Designing a minibinder for nucleoid-associated protein CLV29_2856

The surface that this binder covers on nucleoid-associated protein CLV29_2856 is mostly helical. Stretches from both ends of the target chain present leucines, methionines and alanines, interspersed with polar glutamine and glutamate side chains. Every structure and binding outcome here comes from prediction, and nothing has been measured.

Target sequence: MFGDGADMQGLLAQAQAMQEQLAQAQEELANAEVSGTAGGGLVSVTLTGTGELTAVDIKPEAVDADDTESLSDLIIAAYRDAQAKTQQLAEEKLGPVAGGFGGGDSPLGGGGFPGLPG

Starting binder sequence: SLEEDIRVLLQFFRALRSVTEAVAYYTGKPLSEEVIRALDEAEELFRRALRGEATPEEVERIFAEVRKHAPPYSRPNFDILREGGTAVVAEQNS

Predicted structure:
């Protein structure tokens, strides 16, 4: 029975580390760039890891003044492709932080935090 | 002391909550209202316990739940940073 202080010191250190890990992951996501494409590369959309749109690249071959709707559809498709990749990146950067405690859905791990009844 | 232990548990809970909320936000998988309400209630219970307003049974339950679900050796926090492009492996802080 080693003192409860040692257990609490370990929990405090882990809490501080998790906050630092989260801040680092958020910064990495904010600085990352993720590109999605459509039309075989005719349109490319770039988002930050946090989902902010920073660039749209449209090749001249994608442009038809008599059919602007097709270009709009390509932009939306490229955006959705980028968005899916951004969400995948977030899982990669944040998954280890959340998964290190054995249950990303609950604050205290799988089903172990049901509102601390009382 | 009991008060000091409750403060550490609250800090640990807030860290877990922050990570959980960030995952939900960035992955586009929002927390259910039920989960959000449970998180709010748990945090308020910690605060009531710090003010001496929680019953002894409520306090004991807080400790039991944390110990049951978060033993020290099952929470490898610094390995998570290593996966993110190399970080400190030896400490729980980077």
């Amino acid at each position: 029975m080693f003192g409860d202080g040692a257990d609490m010191q370990g929990l405090l250190a882990q809490a501080q580390a998790m906050q630092e890990q989260l801040a680092q992951a958020q910064e990495e996501l904010a600085n990352a760039e993720v590109s999605g494409t459509a039309g075989g590369g005719l349109v490319s959309v770039t988002l930050t890891g946090t989902g902010e749109l920073t660039a749209v690249d449209i090749k001249p071959e994608a442009v038809d003044a008599d059919d602007t709707e097709s270009l709009s559809d390509l932009i939306i498709a490229a955006y959705r492709d980028a968005q899916a990749k951004t969400q995948q990146l977030a899982e990669e950067k944040l998954g280890p932080v959340a998964g290190g405690f054995g249950g990303g859905d609950s604050p205290l791990g799988g089903g172990g935090f049901p509102g601390l009844p009382g | 002391s009991l008060e000091e232990d409750i403060r550490v548990l609250l800090q640990f809970f807030r860290a877990l909550r922050s990570v959980t909320e960030a995952v939900a936000y960035y992955t586009g998988k929002p927390l259910s209202e039920e989960v959000i309400r449970a998180l709010d209630e748990a945090e308020e219970l910690f605060r009531r316990a710090l003010r001496g307003e929680a019953t002894p049974e409520e306090v004991e339950r807080i400790f039991a739940e944390v110990r049951k679900h978060a033993p020290p050796y099952s929470r490898p926090n610094f390995d998570i940073l290593r996966e993110g492009g190399t970080a400190v492996v030896a400490e729980q802080n980077s």

The 94-residue binder lays its first helix across this surface. Its Val8 and Phe12 sit by target Leu11, its Val19 meets target Leu22, Val97 and Ala98, and its Val23 and Tyr26 rest on target Leu94. Just past the helix, binder Lys29 forms a salt bridge with target Glu91. Every edit is made to the parent, meaning the best binder so far, and is judged against it.

Round 1. Q: What happens with isoleucine in place of Asp5 and asparagine in place of Ser94? A: Predicted affinity decreases, so the parent stays. Isoleucine lies against target Met8 just as aspartate does, and binder position 94 has no lasting contact in either form. The binder shifts and its Gln11 leaves target Leu12, but the contacts give no clear cause for the decline.

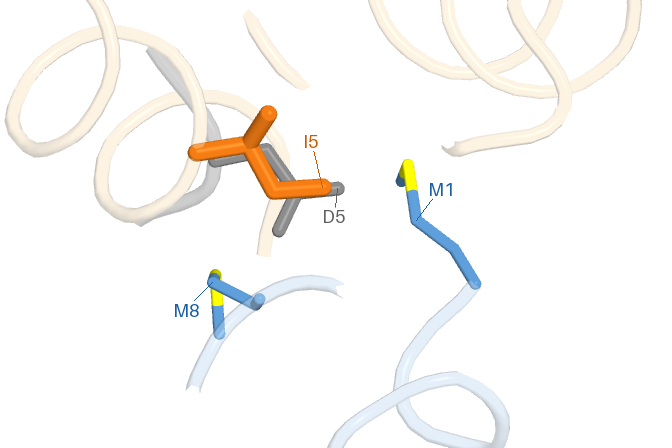
Isoleucine in place of Asp5 is shown with target Met1 and Met8, with the old side chain gray, the new one orange and target residues blue. These views use one predicted model apiece and draw its polar contacts as dashes; the text counts only contacts that most of the models share.

Round 2. Q: How does the binder fare with glutamate in place of Asp5 and tyrosine in place of Phe12? A: The pair is predicted to be neutral and is not kept. Glutamate retains both the negative charge and the contact with target Met8. In a shifted pose, tyrosine keeps target Leu11, Gln14 and Ala15 while trading Phe101 for Met18, which suggests room for a hydroxyl on the ring.

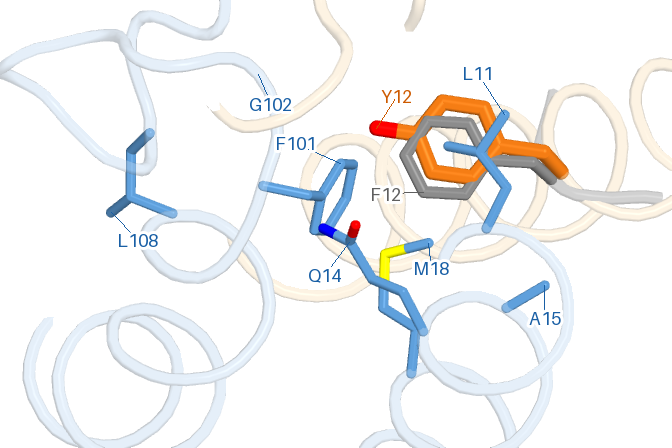
Tyrosine in place of Phe12 appears with target Leu11, Gln14, Ala15, Met18 and Phe101.

Round 3. Q: What about methionine in place of Arg14 and glutamine in place of Ile80? A: Predicted affinity is about the same, and the parent stands. The arginine only grazes target Gln19, so little is given up when methionine finds no regular partner. Position 80, in the binder's fourth helix, has none before or after. Elsewhere, binder Pro71 gains target Phe101 while binder Gln11 loses target Leu12.

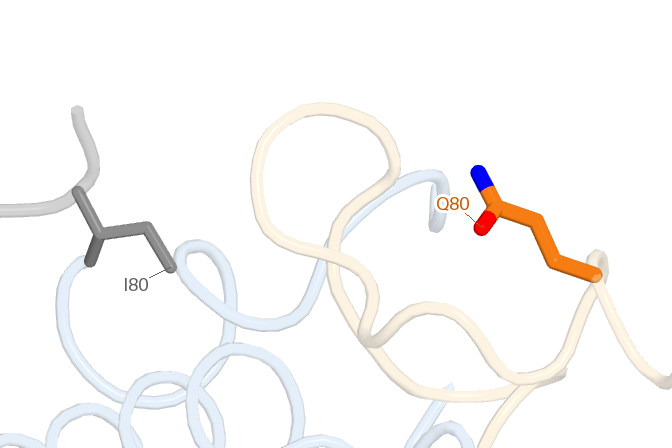
Glutamine in place of Ile80 is shown with the parent overlaid on the new pose and no target residue near enough to draw.

Round 4. Q: What follows from threonine in place of Val23 and tyrosine in place of Ile80? A: The modelled interaction gets stronger, and both edits enter the parent. Valine sits against target Leu94, whereas the similarly sized but more polar threonine only brushes Leu94 and Ala98. Neither residue at binder position 80 holds a contact. The pose moves, but the local contacts do not explain the gain, and neither edit can be credited alone.

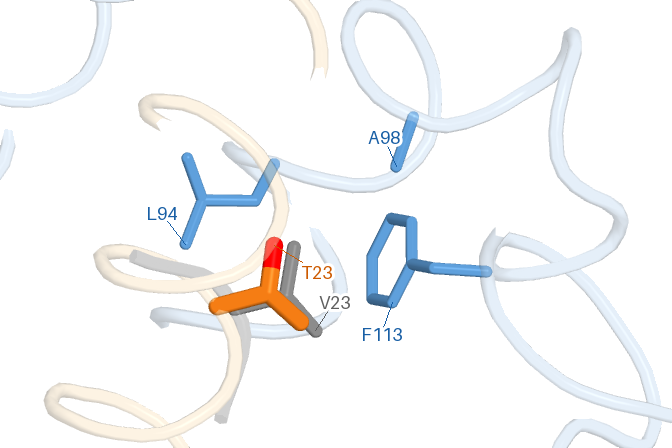
Threonine in place of Val23 is drawn with target Leu94, Ala98 and Phe113.

Round 5. Q: What is the effect of tryptophan in place of Tyr25 and isoleucine in place of Lys29? A: The pair is predicted to be deleterious and is dropped. Tryptophan reaches target Thr50, where tyrosine has no regular partner, and the shifted binder brings its His69 to target Phe101 and its Tyr80 to target Gly3. Isoleucine, however, cannot form the salt bridge to target Glu91 and merely skims Gln87. Losing that charge pair may outweigh the added packing.

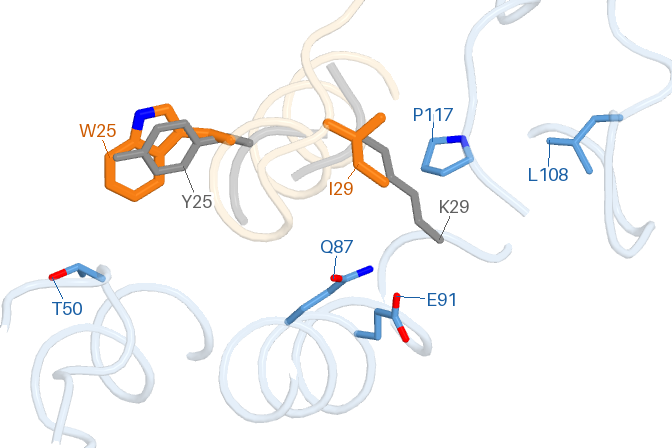
Isoleucine in place of Lys29 and tryptophan in place of Tyr25 appear with target Thr50, Gln87 and Glu91.

Round 6. Q: What comes of phenylalanine in place of Val8 and leucine in place of Phe12? A: Predicted affinity decreases sharply, and the parent is retained. The original residues, a helical turn apart, together cover target Met8, Leu11, Leu12, Gln14 and Ala15. The variant cannot be placed reliably, so its contacts are unknown. Crowding at binder position 8 and loss of the ring at 12 are both plausible causes.

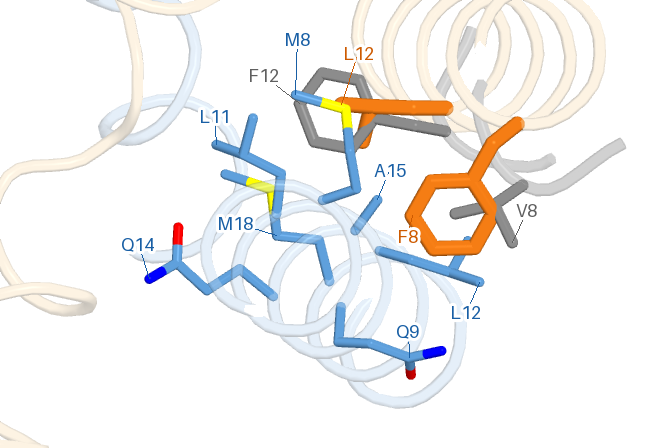
Leucine in place of Phe12 and phenylalanine in place of Val8 are shown with target Met8, Leu11, Leu12, Gln14 and Ala15.

Round 7. Q: How do proline in place of Arg14 and methionine in place of Pro72 perform? A: The modelled interaction gets much weaker, so neither is kept. In the parent, these positions only lightly touch target Gln19 and Asp7, respectively, and the variant has no dependable pose. Since methionine is tolerated at binder position 14 in round 3, losing arginine seems an unlikely cause. Proline lacks a backbone amide hydrogen and may disrupt the first helix, though the loop edit could contribute.

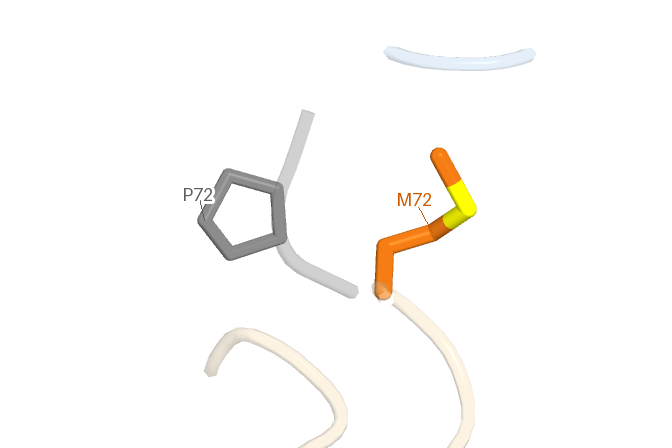
Methionine in place of Pro72 is overlaid on the parent's pose, with no target residue within drawing range.

Round 8. Q: And phenylalanine in place of Ala15, with phenylalanine in place of Tyr73? A: Together they are predicted to be strongly deleterious, and the parent stays. Binder Ala15 fits against target Ala15 and Gln19, while binder Tyr73, in a loop, lies on target Asp7 and Met8. No trustworthy arrangement emerges for the variant. A ring may not fit where a methyl group does, although the lost tyrosine hydroxyl could also matter.

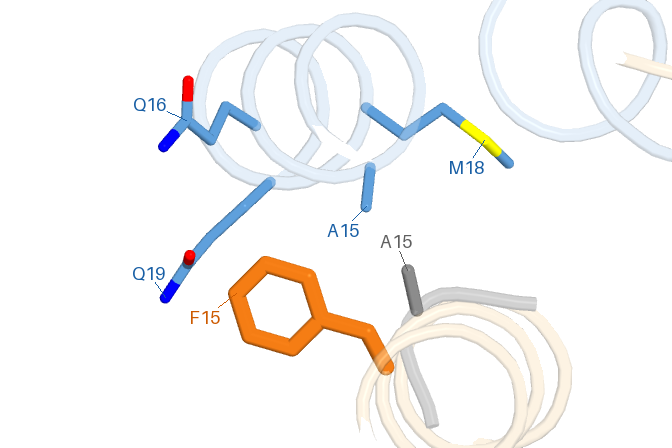
Phenylalanine in place of binder Ala15 appears with target Ala15, Gln16, Met18 and Gln19.

Round 9. Q: What do aspartate in place of Phe12 and leucine in place of Val35 do? A: Predicted affinity decreases greatly, and both are discarded. The variant's placement is uncertain. In the parent, Val35 in the second helix has no lasting target contact, whereas Phe12 covers target Leu11, Gln14 and Ala15. A short, charged side chain is costly to bury on such a largely nonpolar patch, making aspartate the likelier cause.

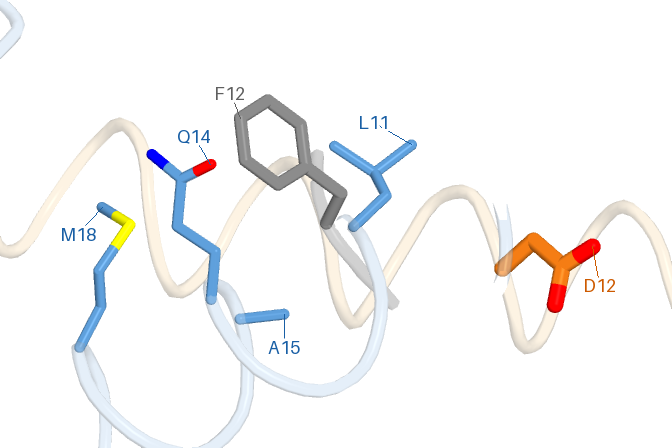
Aspartate in place of Phe12 is overlaid on the parent's pose beside target Leu11, Gln14, Ala15 and Met18.

Round 10. Q: What results from phenylalanine in place of Leu9 and histidine in place of Phe12? A: The modelled interaction gets far weaker, leaving the parent unchanged. In a shifted pose, phenylalanine presses on target Met8 and Leu11, which leucine only grazes. Histidine keeps target Leu11, Gln14 and Ala15 and adds a hydrogen bond to Gln14. These contacts do not account for the loss, which may reflect the cost of burying a polar ring or fitting a bulkier neighbor.

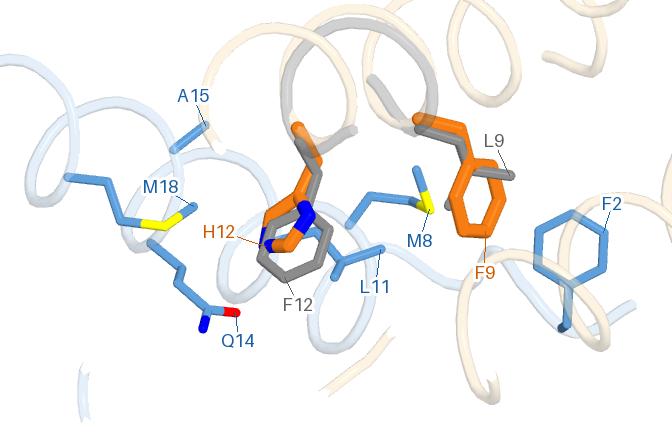
Histidine in place of Phe12 and phenylalanine in place of Leu9 are drawn with target Met8, Leu11, Gln14 and Ala15.

Round 11. Q: What about leucine in place of Thr23 and threonine in place of Tyr73? A: The combination is predicted to be neutral and is not adopted. The longer leucine settles on target Glu91 and Leu94, while the shorter threonine gives up target Asp7 and Met8. As the pose moves, the binder picks up target Phe101 and a backbone hydrogen bond to Asp7, but loses packing on target Gln14 and Leu22. Gains and losses may cancel.

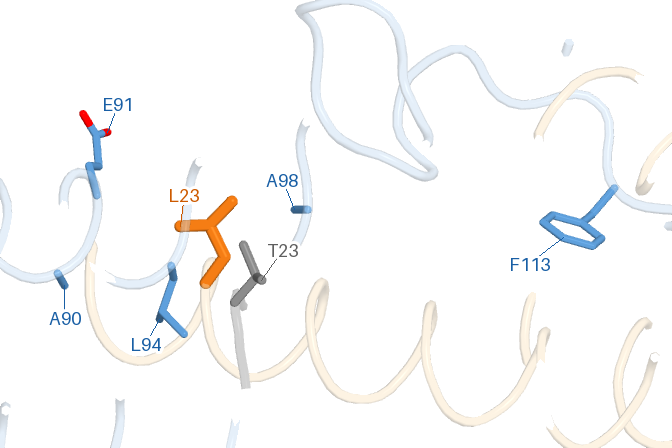
Leucine in place of Thr23 is shown with target Ala90, Glu91, Leu94 and Ala98.

Round 12. Q: What does glycine in place of Pro76 do by itself? A: Predicted affinity increases, and this design becomes the parent. Neither residue holds a target contact, but the pose shifts and binder Phe12 gains target Met18. The effect is probably indirect: removing a rigid proline from the fourth helix may let the binder settle differently.

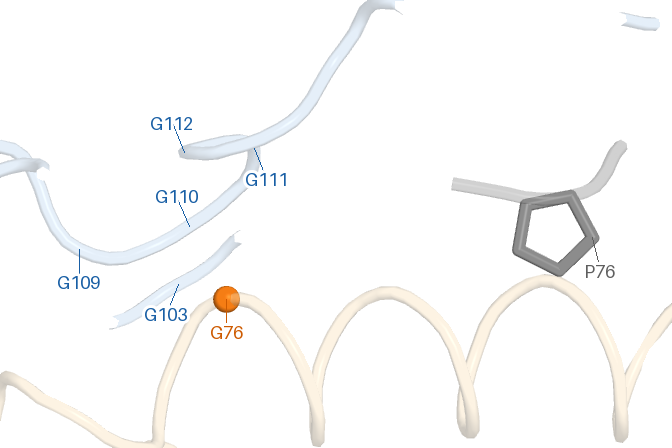
Glycine in place of Pro76 appears with target Gly103 and Gly109 through Gly112, with the earlier binder overlaid on the new pose.

Round 13. Q: How does the design respond to alanine in place of Val19 and serine in place of Thr27? A: The pair is predicted to be beneficial and is carried forward. Alanine keeps valine's partners, target Met18, Leu22, Val97 and Ala98, while serine keeps target Glu91 but releases Ala90. In the new pose, binder Leu16 reaches target Ala98, binder Thr23 hydrogen-bonds to the backbone of target Leu94, and a hydrogen bond joins the backbones of binder Tyr73 and target Gly99. Binder Tyr26 loses target Gln26. The smaller side chains may together allow a closer fit.

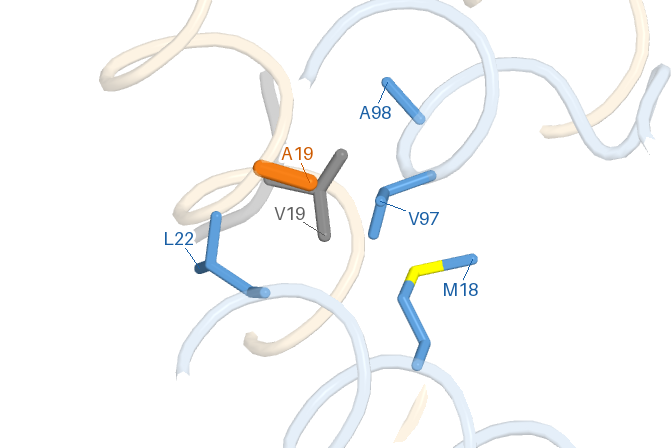
Alanine in place of Val19 is drawn with target Met18, Leu22, Val97 and Ala98.

Round 14. Q: What happens with serine in place of Tyr80? A: The modelled interaction holds about steady, and tyrosine stays. In this parent its ring lies on target Phe2 and Leu11, whereas serine meets target Phe113 instead. The ring's contacts therefore seem dispensable, or at least replaceable.

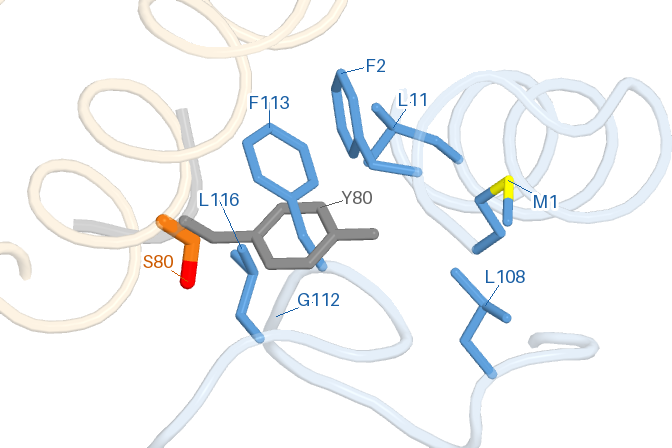
Serine in place of Tyr80 appears with target Phe2, Leu11 and Phe113.

Round 15. Q: Where do tyrosine in place of Val8 and arginine in place of Asn77 lead? A: Predicted affinity decreases steeply, so the parent remains. The valine nestles among target Met8, Leu11 and Leu12, and the asparagine hydrogen-bonds to the backbone of target Ala98. The variant yields no reliable pose. As in round 6, a ring at binder position 8 may be too large, but the long, charged arginine could also forfeit the hydrogen bond.

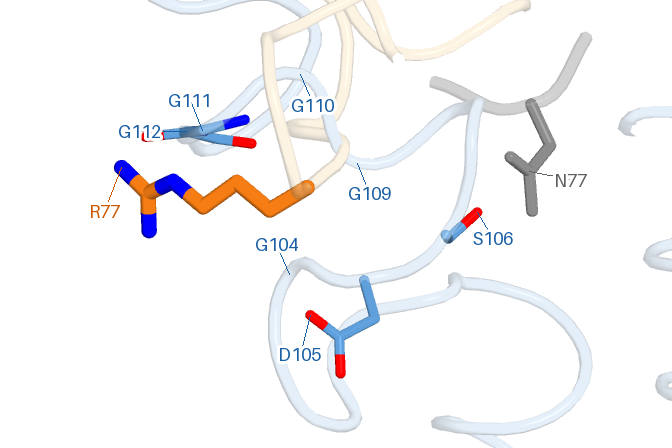
Arginine in place of Asn77 is overlaid on the parent's pose with target Gly104, Asp105, Ser106 and Gly109 through Gly112.

Round 16. Q: What comes of valine in place of Tyr80 and phenylalanine in place of Gly84? A: Predicted affinity barely moves, and neither edit is kept. Valine leaves target Phe2 and Leu11 for Phe101. Phenylalanine covers target Phe2, Asp7, Met8 and Leu11, where glycine only brushes Phe2. One ring may simply stand in for the other.

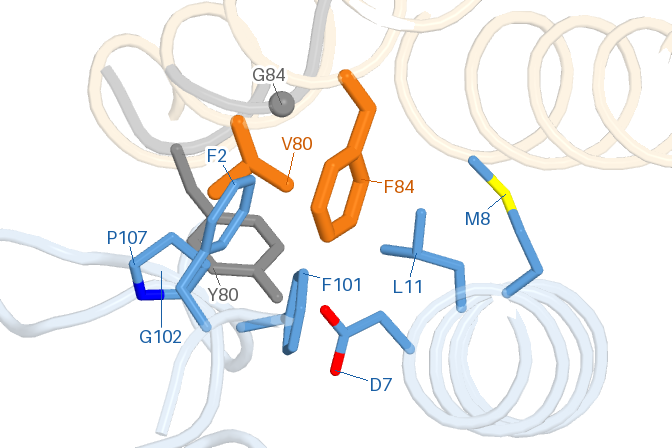
Valine in place of Tyr80 and phenylalanine in place of Gly84 are shown with target Phe2, Asp7, Met8, Leu11 and Phe101.

Round 17. Q: What is the effect of asparagine in place of Tyr26 and valine in place of Ser74? A: The modelled interaction gets weaker, and the parent stands. Tyrosine spans target Thr50 and Leu94, but asparagine reaches only Leu94. Valine firms up a light contact with target Ala98, and binder Asn77 gains a hydrogen bond to the backbone of target Gly102, yet binder Tyr73 loses its backbone bond with target Gly99. Either the missing ring or the altered loop could be responsible.

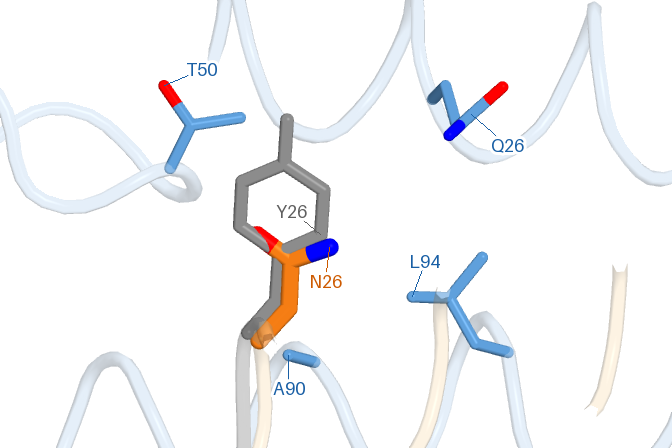
Asparagine in place of Tyr26 appears with target Gln26, Thr50, Ala90 and Leu94.

The best design comes from round 13, and its predicted affinity is far higher than that of the start. It has alanine in place of Val19, threonine in place of Val23, serine in place of Thr27, glycine in place of Pro76 and tyrosine in place of Ile80, and its interface is modelled with confidence.

Final binder sequence: SLEEDIRVLLQFFRALRSATEATAYYSGKPLSEEVIRALDEAEELFRRALRGEATPEEVERIFAEVRKHAPPYSRGNFDYLREGGTAVVAEQNS

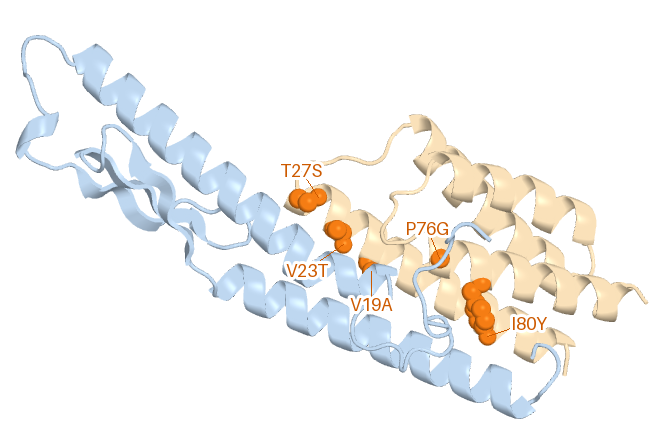
The whole final complex shows the target in pale blue and the binder in pale orange, with side chains that differ from the start as orange spheres.

Against this target, the predictions favor a first helix with a closely fitting, mostly nonpolar face. That means a compact valine at binder position 8 for target Met8, Leu11 and Leu12, phenylalanine or tyrosine at 12 for target Leu11, Gln14, Ala15 and Met18, and alanine at 15 beside leucine at 16. Further along the binder, they favor the small pair Ala19 and Ser27, with Thr23 bonding to the target backbone, a ring at 26 spanning target Thr50 and Leu94, and a positive charge at 29 facing target Glu91. Binder Tyr73 and Asn77 add hydrogen bonds to the backbone of target Gly99 and Ala98, respectively. Glycine is preferred to proline at binder position 76, while 80 accepts varied side chains.

The predictions disfavor designs with rings at binder positions 8 or 15, leucine, aspartate or histidine at 12, proline within the first helix, a short polar residue at 26, or no salt bridge at 29. Each of these cautions comes from paired edits, so the role of any single position remains an inference.